# A minibinder on the helices and loops of a MarR regulator

The surface covered by this binder belongs to a MarR family winged helix-turn-helix transcriptional regulator from Streptomyces. It is made of several helices and their connecting loops, with arginines set among small polar and hydrophobic side chains. The binder is a 71-residue helical miniprotein.

Target sequence: MENASVGATDDLTAGQDFLRLDHQVCFSLHAAARAFNGVYRTALKDLGLTYPQYLVMLVLWEDGELPVKKIGERLRLDSGTLSPLLKRLEAAGHVERRRSVADERSVSVRLTPQGTDLREKALAVPRAIAESTGLSLDEVRDLRSRLNKLTAALDGGTEDASDGGARDCVR

Starting binder sequence: GKAALKRELKSLYESASAELKRRGDEEGMKRLNERYELIRDMITEGSESNLSYLQFQVDYFRDFVAELLAQ

This is the structural model for those sequences.
């Protein structure tokens, strides 16, 4: 009857088909991002935060009071995109926006006591993500490192407004 | 660009809103409105330099709506 050498030969053909869906990194990135959306939506429900609002809170919990411009630099968002996030966080009682004493054109953001206390509930979020993904801490670090390297390489192309590497691969 | 994203967002909102009103789901409507208004404002006030981020927010809204209506 037949032999194992035939199976080994067949593997060479599969490795040469770069036009297969399961070889497309961009597709995998979009699928993972969509899956993360669902996980974060569930994990953040008890905090009453959307994911972008959660990222703003992470910056403030880490760094304390910051100018809007500095928050935008950390999140790679312009002030126009960031402003509605901050308005809703302020309306929810988590942050307070103030004009800078040193520069009235500059707006600073600080945590309220309620926003500071929210950090305790937020400790549940990393646990929920770890449970959902099943990734070890080392696997998370490696994945994040590889994604950051990929992003930096693609951003080196200097495309404005139309820079949507991930967007260009969307359906 | 931004105009196309606003149209897509509005279309998703209008379909979901009509269904939630038909169901009498007031909590769902509140959640829908809060998310729609946030993303709409980000698109309106943000610059084209954040277009890929804004596209991601519209994709998030699509998935959020699908989940909301599945309940």
């Amino acid at each position: 009857m037949e032999n194992a050498s035939v199976g080994a030969t067949d593997d060479l053909t599969a490795g040469q088909d770069f036009l297969r869906l399961d070889h497309q990194v961009c597709f995998s990135l979009h699928a993972a991002a969509r899956a993360f959306n669902g996980v974060y939506r569930t994990a953040l429900k008890d905090l009453g935060l959307t994911y972008p609002q959660y990222l703003v809170m992470l910056v403030l919990w880490e760094d304390g009071e910051l100018p809007v411009k500095k928050i935008g630099e950390r999140l790679r968002l312009d002030s126009g995109t960031l402003s509605p996030l901050l308005k809703r966080l302020e309306a929810a009682g988590h942050v307070e926006r103030r004009r800078s004493v040193a520069d009235e054109r500059s707006v600073s953001v600080r945590l309220t006591p309620q926003g500071t206390d929210l950090r305790e509930k937020a400790l549940a979020v990393p646990r929920a993500i770890a449970e959902s993904t099943g990734l070890s801490l080392d696997e998370v670090r490696d994945l994040r490192s590889r994604l950051n390297k990929l992003t930096a390489a693609l951003d080196g192309g200097t495309e404005d407004a139309s820079d949507g590497g991930a967007r260009d691969c969307v359906r | 660009g931004k105009a196309a994203l606003k149209r897509e967002l509005k279309s998703l909102y209008e379909s979901a809103s009509a269904e939630l009103k038909r169901r009498g789901d007031e909590e769902g409507m509140k959640r829908l409105n809060e998310r729609y208004e946030l993303i709409r404002d980000m698109i309106t006030e943000g610059s084209e330099s954040n277009l890929s981020y804004l596209q991601f927010q519209v994709d998030y809204f699509r998935d959020f709506v699908a989940e909301l209506l599945a309940q």

At the outset, the binder's second helix lies across the target's T50 and the stretch from G80 to R88. The following loop meets target residues R76 to D78, and the third helix runs along the target helix bearing R34, N37 and R41.

All structures and effects on binding described here come from computation, not experiment. Each mutant is made from, and compared with, the best design so far, called the reference.

## The middle of the second helix and its neighbours

The double mutant L38→E/F56→L is predicted to bind far better than the starting design. Binder L38 packs against the target's T50, P84, L85 and R88. Glutamate keeps all of these but P84 and adds hydrogen bonds to target T50 and Q53, which suggests that the site suits a side chain with a greasy stem and a polar tip. On the third helix, F56 rests on the target's A33 and N37, whereas L56 only grazes target H30, and binder Y60 shifts from target R41 to R34. This comparison cannot divide the credit between the substitutions. Both are carried into the new reference.

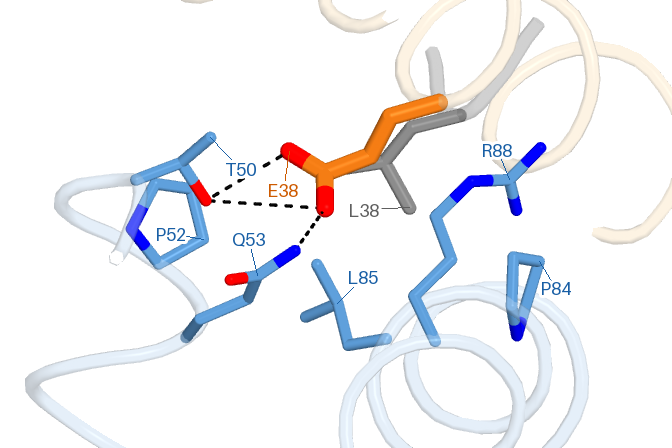
L38→E beside target T50, Q53, P84, L85 and R88, with the old side chain in gray, the new one in orange and the target's residues in blue. Here and below, any dashes link polar atoms that lie close in one sampled model; some don't hold up in repeat predictions, and the text doesn't count them.

E38→G is predicted to be very harmful. Glycine gives up both hydrogen bonds and nearly all the packing, leaving a faint touch on the target's R88. Binder E37 gains a salt bridge to that arginine, evidently too little to compensate. Glycine's poor fit in helices may add to the cost.

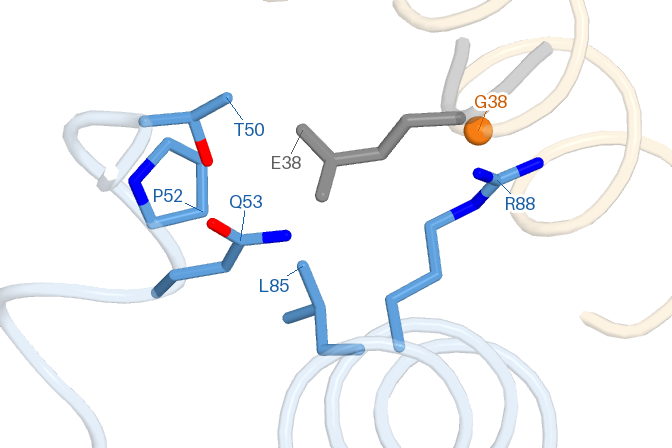
E38→G with target T50, Q53, L85 and R88.

S47→L/F64→Y is also predicted to bind much worse. In the reference, S47 of the binder's loop hydrogen-bonds to target D78 through both backbone and side chain, while F64 lies against target R41. Leucine has no hydroxyl to offer the aspartate, and tyrosine adds one to a nonpolar ring. The mutant cannot be placed reliably on the target, so its contacts are unknown and neither substitution can be singled out.

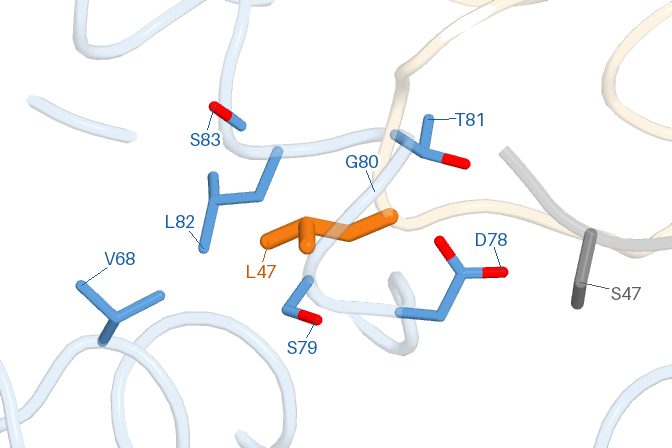
S47→L, laid onto the reference's pose, near target D78, S79, G80 and T81.

Shortening the acid with E38→D is predicted to be severely damaging. Aspartate retains the charge but no longer hydrogen-bonds to the target's T50 and Q53. It pairs with target R88 instead, and binder D41 loses its own salt bridge to that residue. Negative charge alone is thus insufficient: the extra methylene of glutamate seems necessary to reach the two polar partners.

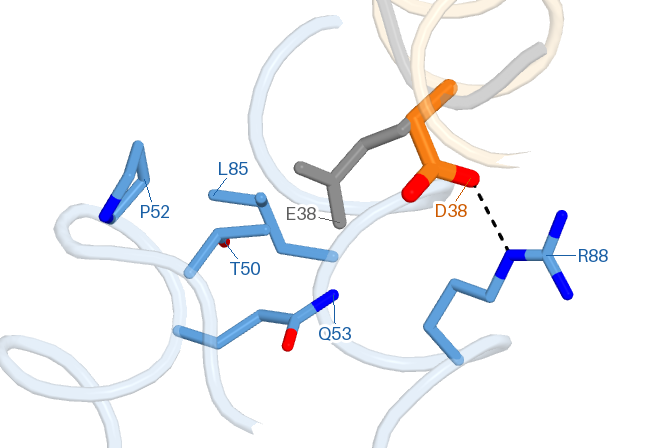
E38→D with target T50, Q53, L85 and R88.

## Around the target's R41 and the helix that bears it

R35→H is predicted to be helpful. Binder R35 packs on the target's R41 and T50, bringing two positive charges close together. Histidine, smaller and mostly neutral, touches the same residues lightly, and binder R31 gains a contact with target K45. Relief of charge repulsion is a plausible reason for the improvement. H35 joins the reference.

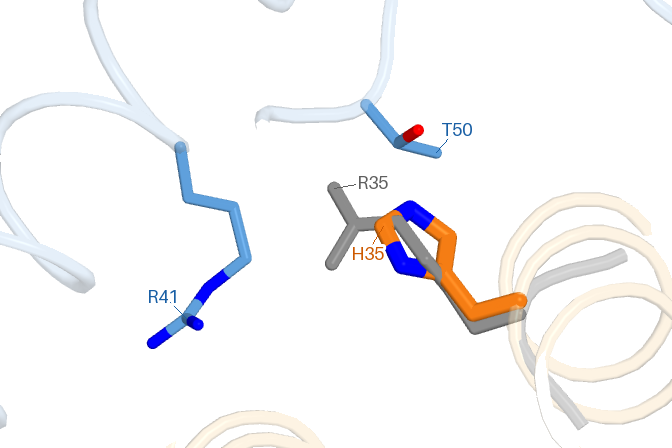
R35→H next to target R41 and T50.

The reversion L56→F is predicted to be strongly harmful. Where leucine scarcely meets the target's H30, phenylalanine packs on target N37 and Y51. Its neighbours rearrange as well: binder Q57 reaches target P52, and binder Y60 leaves target R34 for R41 and Y51. More contact therefore need not mean a better interface. The ring may push the third helix into a less favorable seat, although the contacts do not establish this. The reference keeps its leucine.

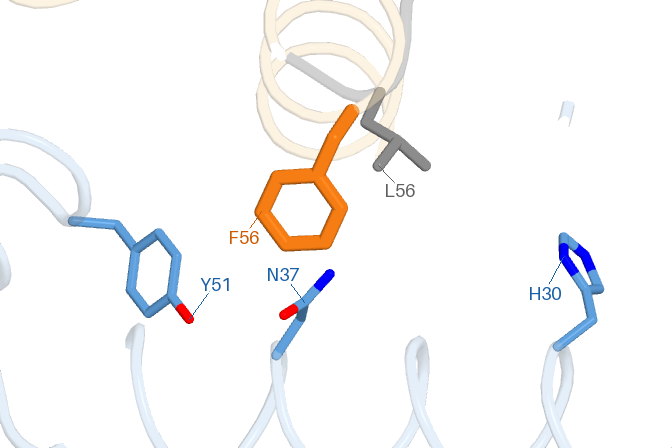
L56→F among target H30, N37 and Y51.

With Q55→W/E67→D, the binder is predicted to bind worse. Binder position 55 has no lasting contact with the target as either glutamine or tryptophan, and D67 preserves the salt bridge that E67 makes to target R41. The contacts leave the loss unexplained, and either substitution could be responsible.

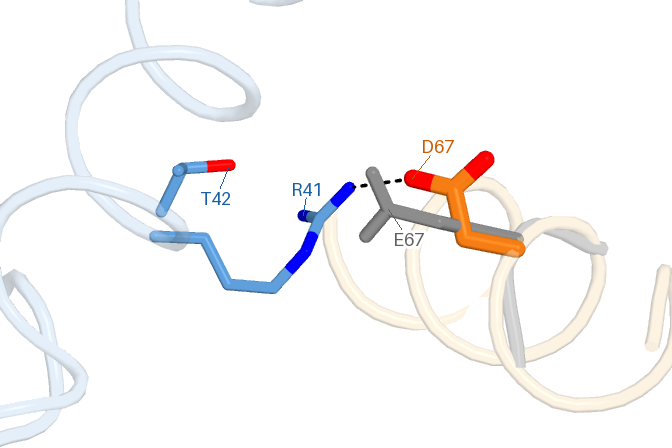
E67→D with target R41 and T42.

## The patch around the target's Q53 and R88

Reversing the charge with E38→R is predicted to be highly damaging. The glutamate's hydrogen bonds to target T50 and Q53 have no assured replacement, since the mutant yields no trustworthy arrangement on the target. A longer, positive side chain would probably crowd this site and be repelled by the target's R88.

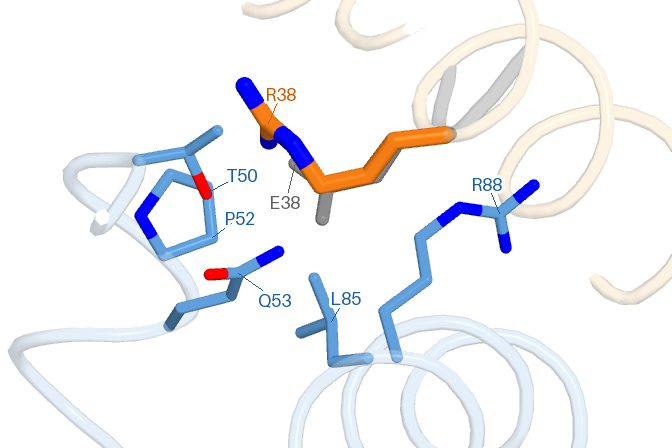
E38→R, laid onto the reference's pose, with target T50, Q53, L85 and R88.

The pair E37→Y/E38→A is predicted to bind far worse, and here too the position of the binder is uncertain. In the reference, E37 hydrogen-bonds to target R88 through its backbone, which tyrosine could in principle also do. Alanine, however, cannot reproduce the side-chain hydrogen bonds of E38. Their loss would fit the glycine and aspartate mutants, but the tyrosine may contribute.

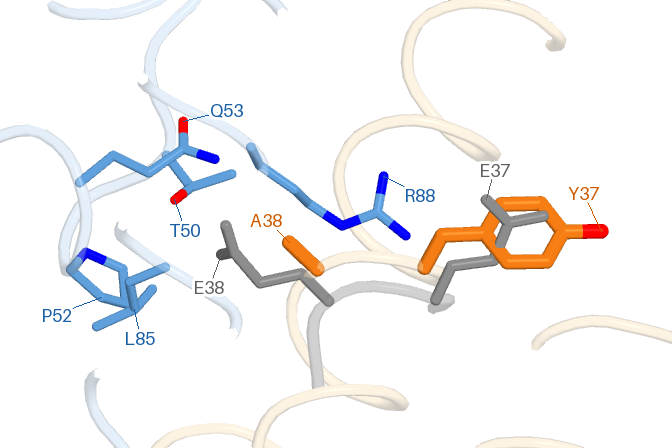
E37→Y/E38→A near target T50, Q53, L85 and R88.

## Contacts with the target's R41 and K45

F64→W is predicted to do great harm. Both aromatic side chains pack on the target's R41, so the larger ring finds no new partner, and binder R31 loses its contact with target K45. The indole may disturb how the helices sit, but these modest changes do not account for so large an effect.

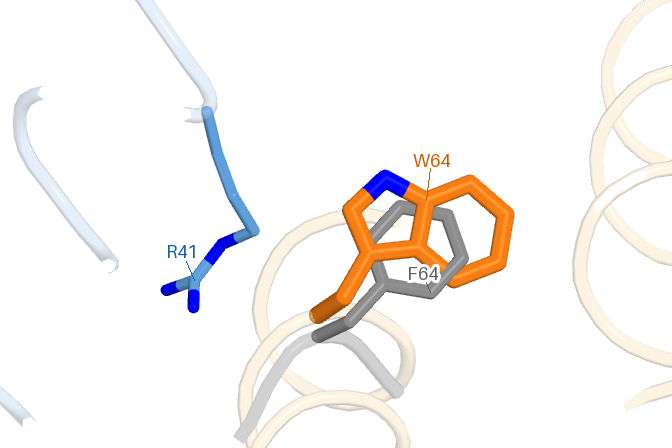
F64→W against target R41.

R31→W/L56→F is predicted to be harmful. Binder R31 touches the target's K45 despite their like charges; tryptophan removes that charge and spreads over target K45, G48 and L49. Meanwhile F56 brushes target N37, and binder Y60 again trades target R34 for R41 and Y51. L56→F alone has a larger predicted cost against the same reference, so tryptophan may offset some of the damage. It is not examined by itself, and neither substitution is kept.

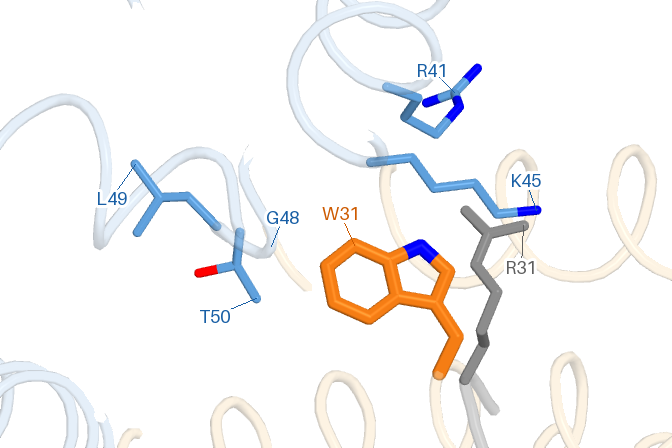
R31→W with target R41, K45, G48, L49 and T50.

## The face of the target's P84 helix

For D41→F/M42→Y, the prediction is much worse binding. In the reference, binder D41 rests on target P84 and forms a salt bridge with target R88, while binder M42 fits against target T81, P84 and L85. Two rigid rings remove the charge pair and replace a flexible side chain with a bulkier one. Crowding is possible, but no dependable model of the complex emerges to show it.

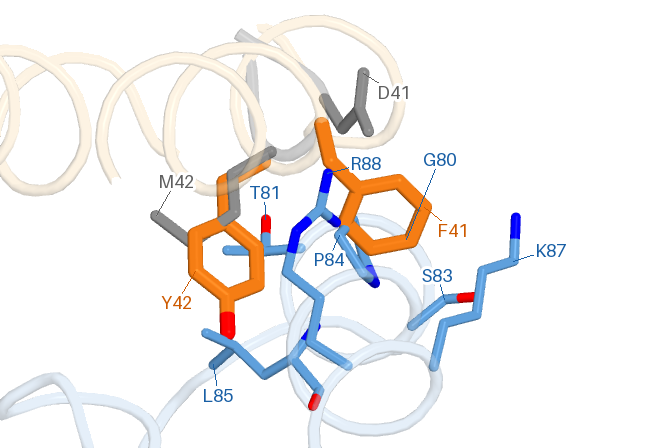
D41→F/M42→Y, laid onto the reference's pose, near target T81, P84, L85 and R88.

The single substitution D41→S is predicted to be very damaging too. Serine still packs on the target's P84 but cannot form the salt bridge to target R88. With no other contact changing, the charge pair appears to be what matters. The same bridge is lost with E38→D and is chemically impossible with D41→F.

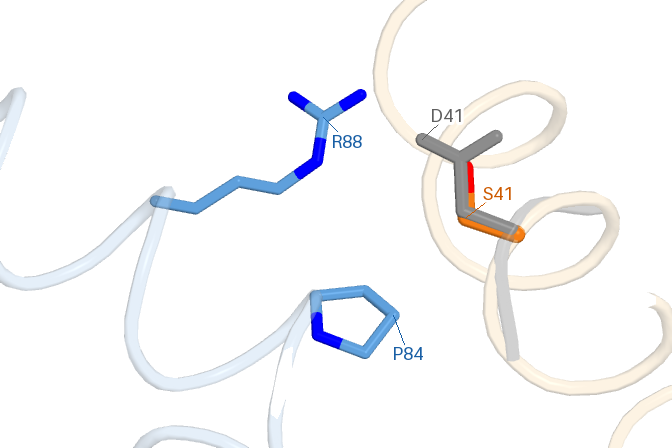
D41→S with target P84 and R88.

## Around the target's T50 loop

E34→M is predicted to be advantageous. Binder E34 makes no persistent contact with the target, whereas methionine packs on target T50. A flexible hydrophobic side chain can cover the threonine's methyl group without the cost of stripping water from a carboxylate, which may explain the gain. It comes even though binder R31 now also lies near the positive charge of target R41. M34 is carried forward.

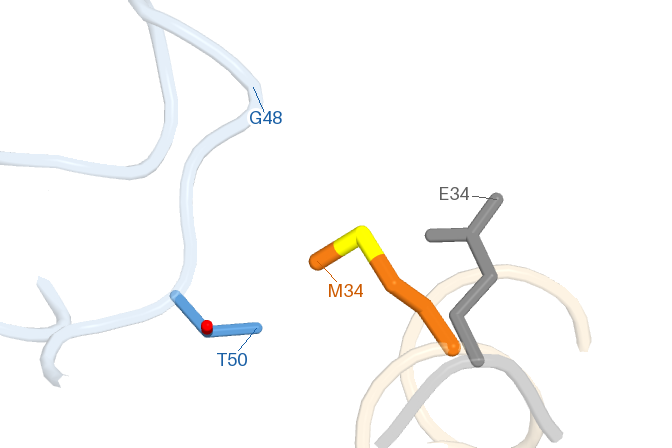
E34→M beside target G48 and T50.

The conservative substitution R31→K is predicted to bind worse. Arginine packs on the target's K45, while lysine makes no stable contact, and binder M34 loses its hold on target T50. The close approach of like charges to target R41 and K45 disappears, yet brings no net benefit. Packing appears to outweigh repulsion here, a reading also consistent with the broad contact made by W31.

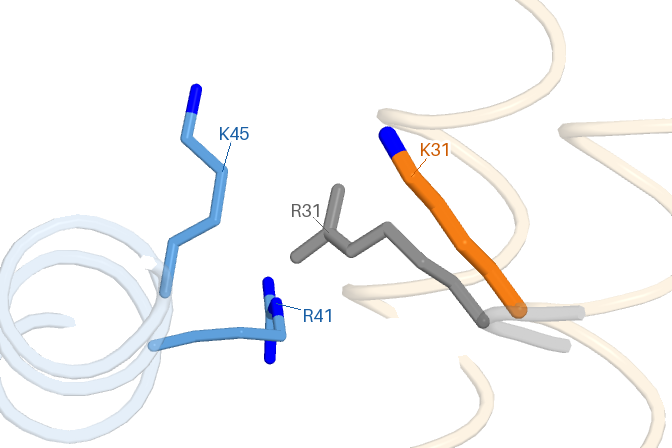
R31→K near target R41 and K45.

Restoring the original residue with E38→L is predicted to be highly harmful. Leucine packs widely, on the target's T50, Q53, P84, L85 and R88, but cannot hydrogen-bond to the first two. Binder Y60 also slips from target R34 to R41, and binder R31 moves away from target R41. Filling the site is evidently not enough, and the missing hydrogen bonds are the likeliest cause. Together with the reversion at binder position 56, this suggests that E38 and L56 each contribute.

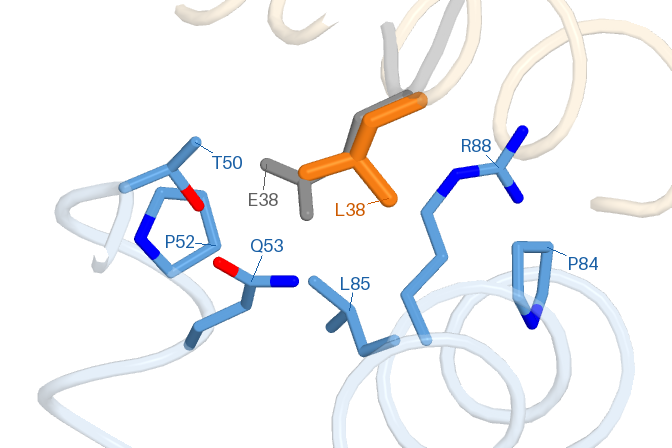
E38→L with target T50, Q53, P84, L85 and R88.

## The interface as a whole

The best design carries E34→M/R35→H/L38→E/F56→L. Its modelled interface is confident, and it is predicted to bind far better than the starting design.

Final binder sequence: GKAALKRELKSLYESASAELKRRGDEEGMKRLNMHYEEIRDMITEGSESNLSYLQLQVDYFRDFVAELLAQ

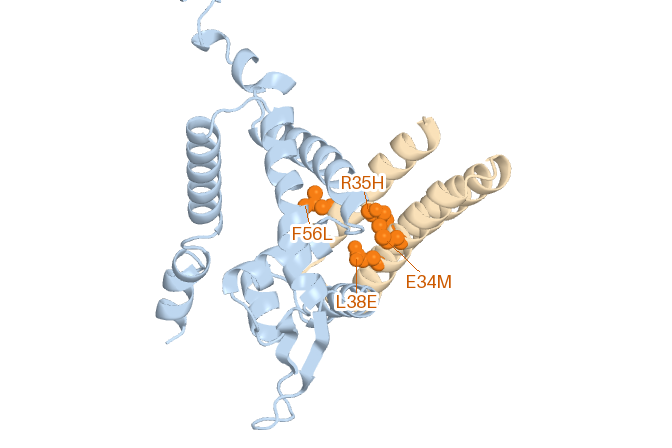
The final complex, with the target in pale blue, the binder in pale orange and the side chains that differ from the start as orange spheres.

The predictions favor a binder anchored by two acids on its second helix. Position 38 calls for glutamate, long enough to hydrogen-bond to the target's T50 and Q53 while packing on L85 and R88; glycine, aspartate, arginine and leucine all fare far worse. Position 41 is well served by aspartate paired with target R88. Near target T50, the predictions prefer methionine to glutamate at binder position 34 and histidine to arginine at 35. At binder position 31, arginine packed on target K45 does better than lysine.

On the binder's third helix, moderate size is favored: leucine over phenylalanine at 56, and phenylalanine over tryptophan at 64. The best model also has binder Y60 on target R34 and N37, and binder D63 and E67 in salt bridges to target R34 and R41, respectively. Binder M42 against the P84 helix, and binder S47, N50 and Y53 around target R76 to T81, complete the main contacts, though their individual worth is untested.

What the predictions discourage is giving up either anchoring acid, placing an arginine at binder position 35 beside the target's R41, and enlarging the side chains at binder positions 56 and 64 in the hope that more bulk will improve the fit.